Mutating an antibody Fv against a Citrobacter DUF1883 domain-containing protein

Target, the DUF1883 domain-containing protein: MSHIHSREHMDDGNVVTVQCSHQINVLLMDDSNYSSYKRGGRCTYYGGFYERFPANIAVPHSGFWNVVLALPAGHRANIRYSINVI

Starting antibody Fv: VH: QVQLQESGPGLVKPSETLSVTCTVSGGFVILRISLFGWIRQPPGKGLEWIGSIDNFGRAYYNPSLKSRVTISVDTSKNQFSLKLSSVTAADTAVYYCARREAGSPGIVEFGGGEYFDHWGQGTLVTVSS VL: DIQMTQSPSTLSASVGDSVTITCRASQSISNYLAWYQQKPGKAPKLLIYKASSLESGVPSRFSGSGSGTEFTLTISSLQPDDFATYYCQQYYSKTSTFGQGTKLEIK

Predicted structure:
């Protein structure tokens, strides 16, 4: 249900870099796909489940992008994380 | 390799709750699964999808069963479970658990049904007085 | 809710034949269709996903085609091991459905 969310403008050629204390889903979505994600609908995202960090996701094209960090189902934890765009 | 093993009661009385558990073993168990599903098959009949639960904890149920079915995950035991309430003889079936393996990070379509690339062997549950 | 109708219900054929099994959806499901093989007393086995993609380890004599509402599974040059029941599954919707099955019997 709950997830960490950050939205910001990114340029083609940028890379989203995530550090996290726990294995976690790291997802990058445009606005329309993020809306679908929140509704539980079909969406396309870049990324997936990361077991090792940093997690690096190339920005597909310029625009506003949503970064989501979500623990797998049934997991709860206080996580430490950072999200950077370089 | 990931293995799926169903465990069920064998026999359940009418009006009671049917409970089946699927234990996941082998390697990176529940973390490497994008979708768990429950499918049943009455003896001599076809497959019926009961419901699924995704890696984000969202559950989806067959509308004909939705009022009676619950699917859950217990990550501490590497298990996902099916409960079906108020059973009748029509609920006699082999109950299968199945999964769709999560791929490596990349471009992913998500948020709906999935196909099932791995199935348990099934467990027969009979509803009888 | 999306209904899946398979035809035929039963199909008789000989080793070496080529057969086609059809699955129709009550509404468009794009290419979100899978095919499974099931032998008596065994769990279903995935053959095809995304209508036409062959699962790893499945012989190339199995092929799938179609999109939208009509899909086919073709088995060329039937082998003894291919005599089984086949199911299609739509996974376009959150609420998935299977076809009723097609039993492929030895003639």
């Amino acid at each position: 249900m709950s997830h960490i969310h950050s939205r910001e403008h990114m340029d083609d050629g940028n890379v989203v870099t995530v550090q996290c204390s726990h294995q976690i889903n790291v997802l990058l979505m445009d606005d329309s796909n993020y809306s679908s994600y929140k509704r539980g609908g079909r969406c396309t995202y870049y990324g997936g489940f990361y077991e090792r960090f940093p997690a690096n996701i190339a920005v597909p094209h310029s625009g506003f992008w949503n970064v989501v960090l979500a623990l797998p189902a049934g997991h709860r934890a206080n996580i430490r994380y950072s999200i950077n765009v370089i | 390799q990931v293995q799926l093993q169903e465990s069920g009661p064998g026999l359940v009385k009418p009006s009671e709750t049917l409970s089946v558990t699927c234990t996941v073993s082998g390697g990176f168990v529940i973390l490497r699964i994008s979708l768990f599903g429950w499918i049943r098959q009455p003896p001599g009949k076809g497959l019926e999808w009961i419901g699924s639960i995704d890696n984000f904890g969202r559950a989806y149920y067959n509308p004909s069963l939705k009022s009676r079915v619950t699917i859950s995950v217990d990550t501490s035991k590497n298990q996902f479970s099916l409960k079906l309430s108020s059973v009748t003889a029509a609920d006699t079936a082999v109950y299968y658990c199945a999964r769709r393996e999560a791929g490596s990070p990349g471009i992913v379509e998500f948020g709906g049904g999935e196909y099932f690339d791995h199935w348990g062997q099934g467990t027969l549950v009979t509803v009888s007085s | 809710d999306i209904q899946m109708t398979q035809s035929p219900s039963t199909l008789s054929a000989s080793v070496g034949d080529s057969v086609t099994i059809t699955c129709r959806a009550s509404q468009s499901i794009s290419n979100y269709l899978a095919w499974y093989q099931q032998k008596p007393g065994k769990a279903p086995k995935l053959l095809i996903y995304k209508a036409s993609s062959l699962e790893s380890g499945v012989p190339s004599r199995f092929s799938g085609s179609g999109s939208g509402t009509e899909f086919t599974l073709t088995i060329s040059s039937l082998q003894p091991d291919d005599f089984a029941t086949y199911y299609c599954q739509q996974y376009y919707s959150k609420t998935s459905t299977f076809g009723q099955g097609t039993k492929l019997e030895i003639k």

The site centered on target residues C43 to Y50, a mostly extended, aromatic-rich stretch flanked by Y37 to R42, N25, L27, E51 and A70 to H75. The antibody's CDR-H3 ran along it, pairing backbone with backbone. HC and LC mark the antibody's heavy and light chains, numbered sequentially rather than by an antibody scheme. All structures and binding effects were computed, not measured, and may be mistaken.

Step 1 combined HC G111L with LC Y32R, and predicted affinity was lower. HC G111 had grazed target G40 to R42, while LC Y32 rested against R42. The variant had no reliable pose, but leucine may have crowded the loop, or the new arginine may have repelled target R42. The starting design remained the reference, the best so far.

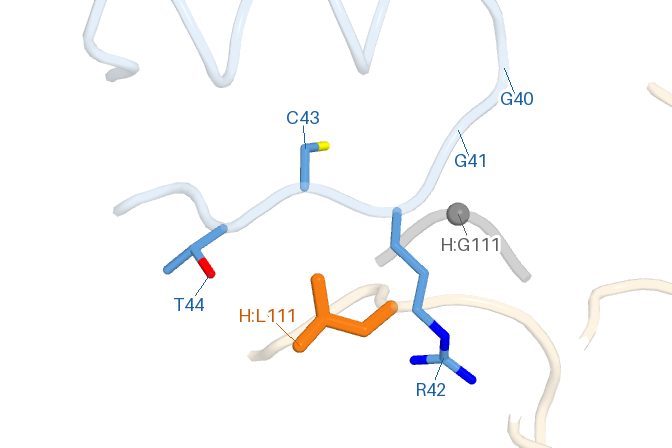
HC G111L overlaid on the earlier pose near target G40 to T44, with the old side chain gray, the new one orange and target residues blue. Dashes in these pictures mark polar contacts in a single prediction; the text goes by what most predictions agree on, which may be fewer bonds.

Step 2, LC K94N, came out ahead in the prediction and became the reference. The CDR-L3 lysine had brushed target R39 and G40, whereas asparagine brushed only G40. Such faint contacts explain little, although removing a positive charge near target R39 may have helped.

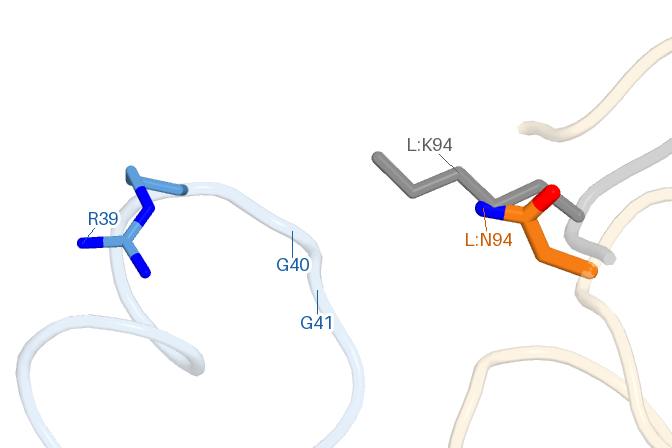
LC K94N beside target R39, G40 and G41.

With HC R58S and HC I107T in step 3, computed binding went down sharply. HC R58, in CDR-H2, had hydrogen-bonded to the target Y37 backbone and lain against G40, and HC I107 had packed against target Y46. Smaller polar side chains plausibly gave up these contacts, though the variant could not be placed confidently.

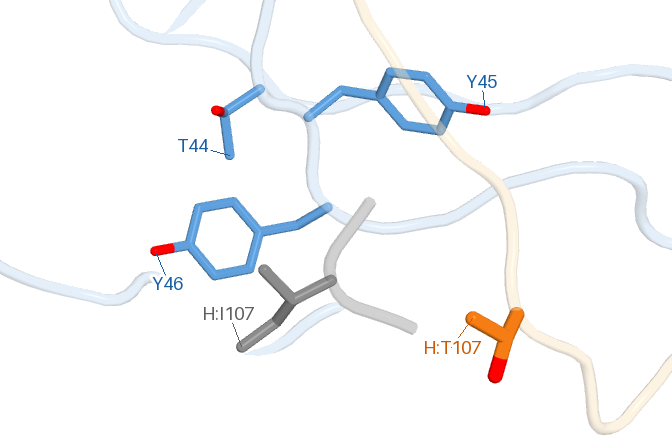
HC I107T overlaid on the earlier pose near target T44, Y45 and Y46.

Step 4 paired HC R58Y with LC Y32G and was strongly disfavored by the calculation. Its pose was uncertain. Tyrosine may not have reproduced arginine's bond to the target Y37 backbone, and glycine removed a CDR-L1 ring that lightly touched target R42 in the reference.

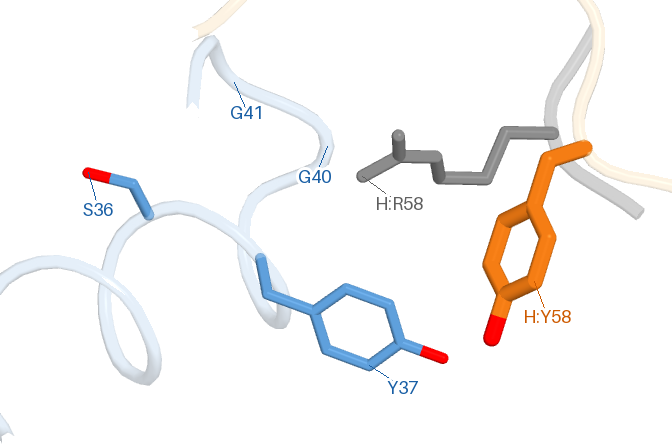
HC R58Y overlaid on the earlier pose near target Y37, G40 and G41.

In step 5, LC N94Y alone made predicted affinity much lower. Asparagine had only skimmed target G40, and no dependable pose emerged with tyrosine. Since asparagine also outperformed lysine, this spot may suit a compact side chain.

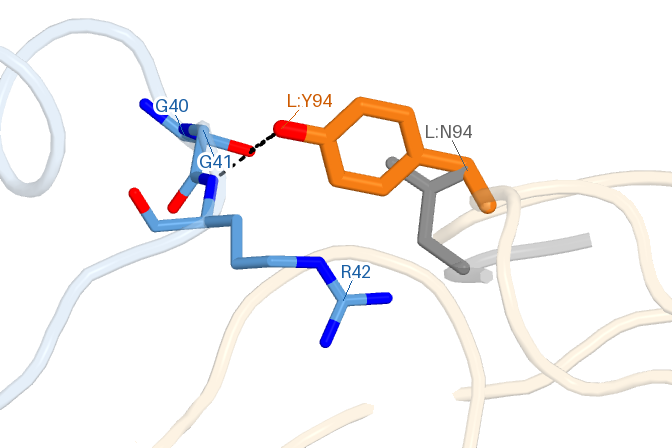
LC N94Y beside target G40, G41 and R42.

HC N55K and HC G106N, in step 6, came out far behind in the prediction. HC N55 had contacted target P72 and made a backbone hydrogen bond with A73, while HC G106 made one with target G47. The new contacts were unresolved. Backbone bonds can still depend on residue identity, because glycine fits spaces and adopts angles that other residues cannot.

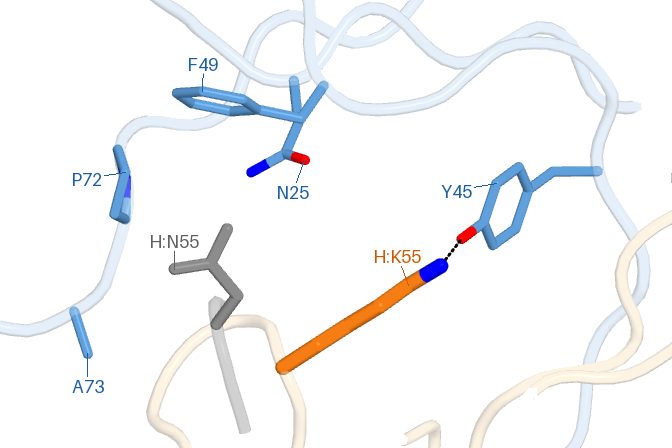
HC N55K near target N25, F49, P72 and A73.

Step 7 introduced HC L31V and HC G106Y, and computed binding fell steeply. HC L31, in CDR-H1, had nestled against target F49, P72 and H75. No convincing pose was found, but the shorter valine may have lost reach, or tyrosine may have disrupted pairing with target G47.

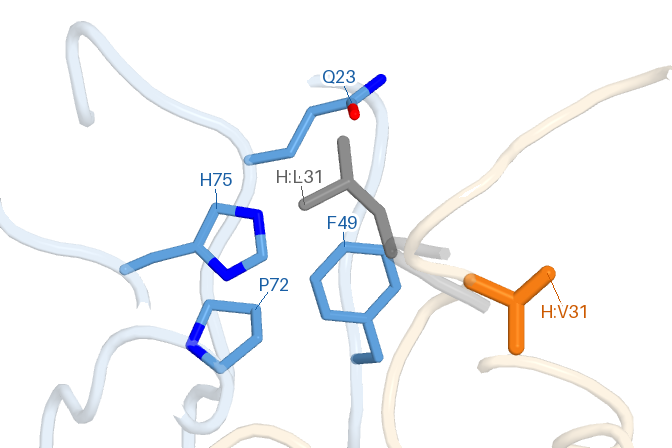
HC L31V overlaid on the earlier pose near target F49, P72 and H75.

Step 8, HC F56V with HC G106T, was heavily disfavored by the calculation. The HC F56 ring in CDR-H2 had spanned target N25, L27, Y37 and Y45, probably more than valine could cover. Branched threonine may also have strained the CDR-H3 backbone, though the new geometry was unclear.

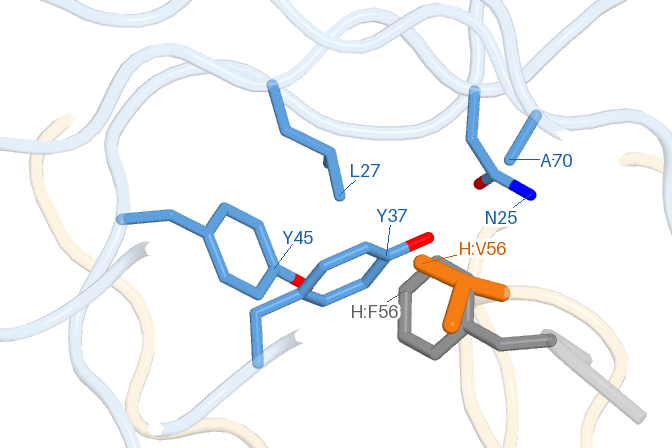
HC F56V near target N25, L27, Y37 and Y45.

For HC G57A and HC G106F in step 9, predicted affinity was far lower. HC G57 had scarcely met target A73, whereas HC G106 paired with target G47. Either position may have lacked room for a side chain, and without a trustworthy pose the cause stayed open.

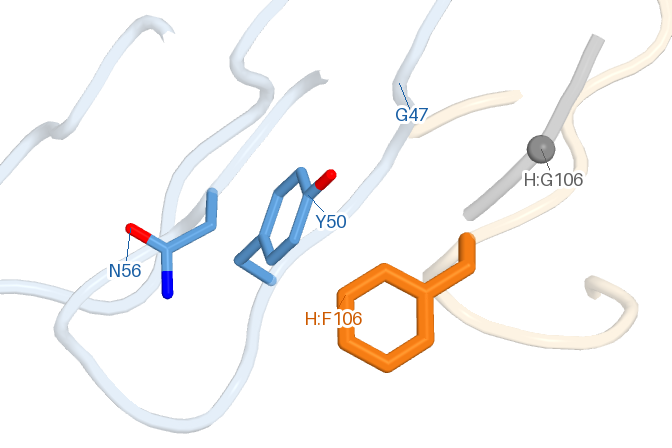
HC G106F overlaid on the earlier pose near target G47, Y50 and N56.

Step 10 joined HC L31G to HC F56S and finished well behind in the prediction, with no settled pose. Both mutations removed hydrophobic surface, probably sacrificing the packing around target F49 and P72 on one side and L27 and Y37 on the other.

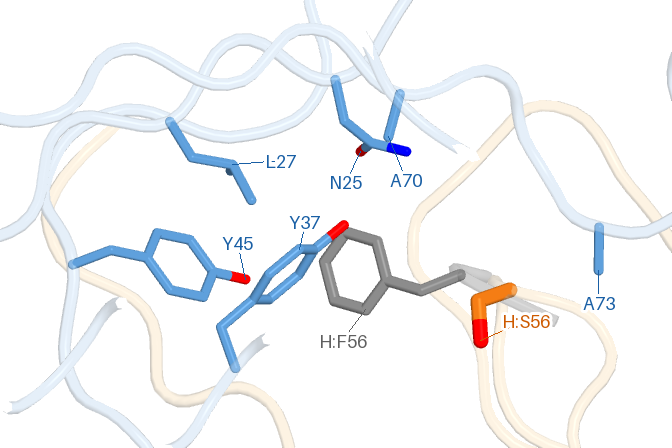
HC F56S near target N25, L27, Y37 and Y45.

With HC R32L and HC F56I in step 11, computed binding dropped greatly. Leucine could not preserve the salt bridge from HC R32 to target E51, and isoleucine, though hydrophobic, lacked phenylalanine's broad face. Either loss could have mattered, and the complex was not modelled with confidence.

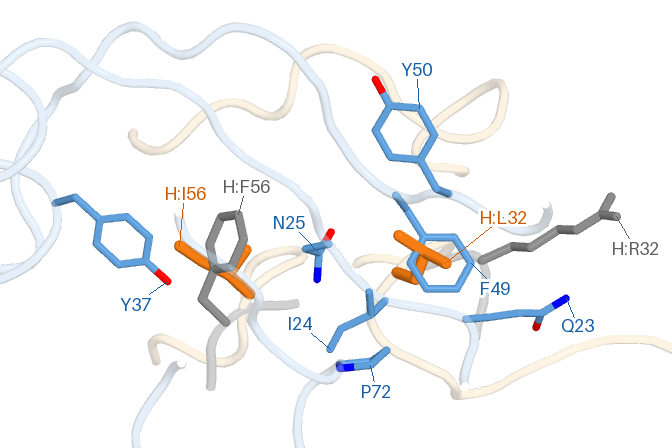
HC F56I and HC R32L overlaid on the earlier pose near target N25, Y37, F49 and P72.

Step 12, HC P105R with HC G106S, gave much lower predicted affinity. The proline had lain against target G47 and Y50, beside the glycine's backbone bond. The new arrangement was uncertain: a charge may have suited this surface poorly, or even serine may have been too large a replacement for glycine.

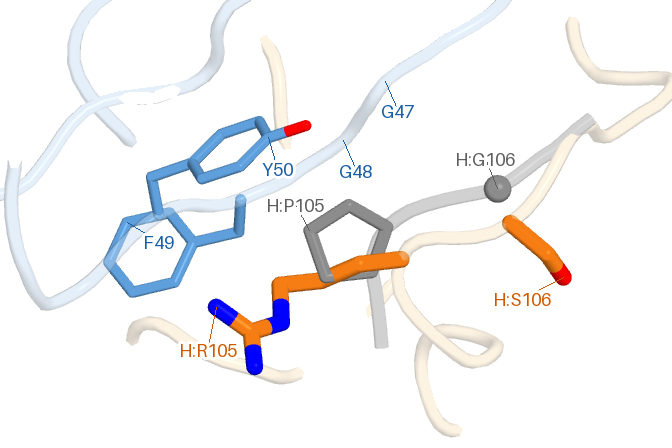
HC P105R and HC G106S beside target G47 to Y50.

Step 13, HC I30Y with HC P105I, gave much higher predicted affinity. HC I30 had lacked a steady contact, but tyrosine reached target H75. HC I105 kept proline's contacts with target G47 and Y50 and added G48 and F49, suggesting a better hydrophobic fit. Elsewhere, HC F28 and HC R32 gained packing against target F49 and HC L31 gained a backbone hydrogen bond to target N25, while HC F56 left target N25, L27 and Y45. Neither mutation could be credited alone, and both joined LC K94N in the reference.

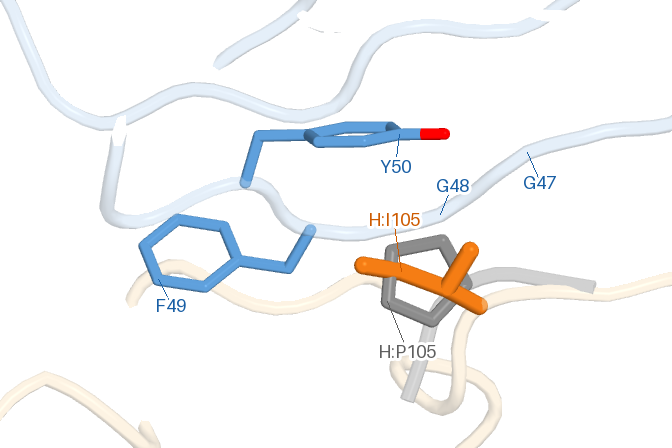
HC P105I beside target G47 to Y50.

In step 14, HC I33Y and HC I107T were strongly disfavored by the calculation. HC I33 had contacted target N25 and L27, with a backbone hydrogen bond to N25. No clear pose resulted. Tyrosine may have overfilled that space, or threonine may have weakened packing against target Y46, as suspected in step 3.

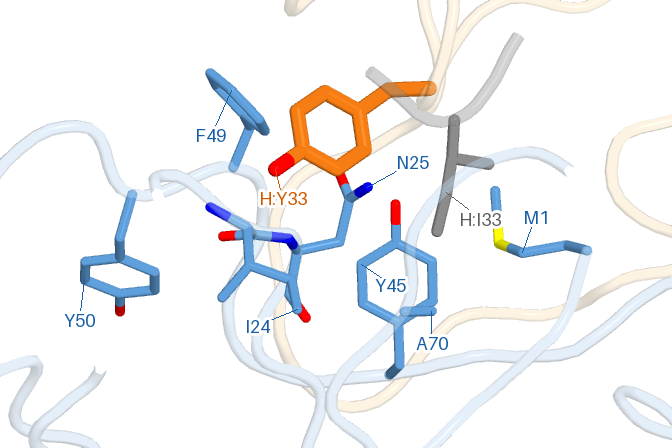
HC I33Y overlaid on the earlier pose near target N25, Y45 and F49.

With HC Y60H and HC Y115P in step 15, computed binding went up, and both were kept. HC Y60 had grazed target G40, histidine grazed R39 as well, and HC position 115 made no steady contact before or after. HC F56 moved from target Y37 to A70, L71 and P72, HC F28 left target F49, and HC R58 lost a hydrogen bond to the target K38 backbone. The mutated residues' contacts did not explain the gain, which may have been indirect.

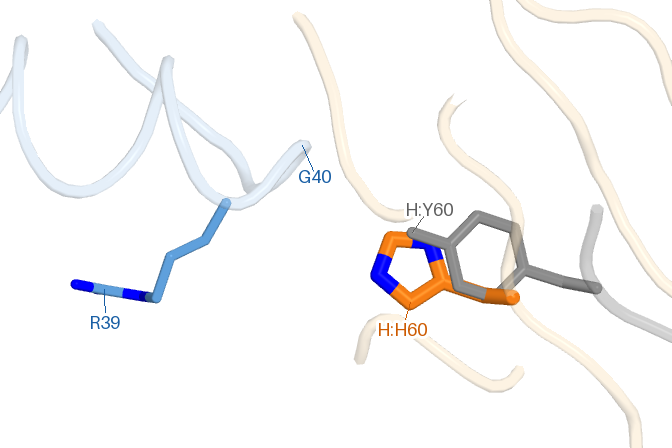
HC Y60H beside target R39 and G40.

The best design thus carried HC I30Y, HC Y60H, HC P105I, HC Y115P and LC K94N. It came out far ahead of the start in the prediction, with a confidently modelled interface.

Final sequence: VH: QVQLQESGPGLVKPSETLSVTCTVSGGFVYLRISLFGWIRQPPGKGLEWIGSIDNFGRAHYNPSLKSRVTISVDTSKNQFSLKLSSVTAADTAVYYCARREAGSIGIVEFGGGEPFDHWGQGTLVTVSS VL: DIQMTQSPSTLSASVGDSVTITCRASQSISNYLAWYQQKPGKAPKLLIYKASSLESGVPSRFSGSGSGTEFTLTISSLQPDDFATYYCQQYYSNTSTFGQGTKLEIK

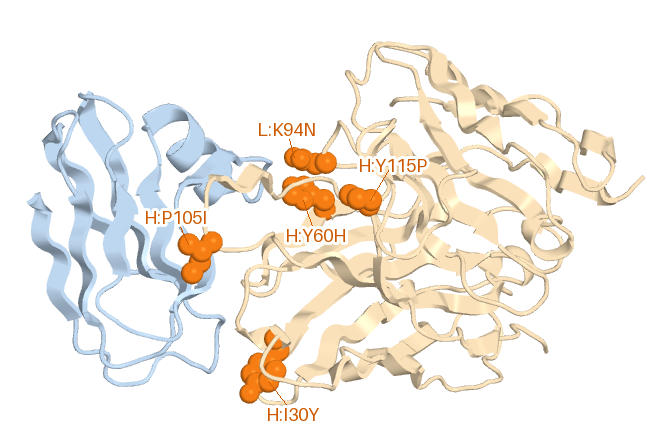
The final complex, with the target pale blue, the antibody pale orange and side chains that differ from the start as orange spheres.

Against this target, the predictions favored an extended CDR-H3, with the backbones of HC G106, V108 and F110 paired to target G47, Y45 and C43, and isoleucines at HC 105 and 107 covering nearby aromatics. They also favored hydrophobic HC L31 and I33, aromatic HC F56, and arginines at HC 32 and 58 for target E51 and the Y37 backbone. LC Y32, Y91 and Y92 engaged target R42, with a compact, neutral residue preferred at LC 94.

The calculation disfavored tyrosine at LC 94 and every variant that replaced HC G106, F56 or R58. Those HC mutations always came with a second change, so their individual costs were unknown, but the predictions argued against adding bulk at that glycine, shrinking the hydrophobic contacts or giving up those arginines.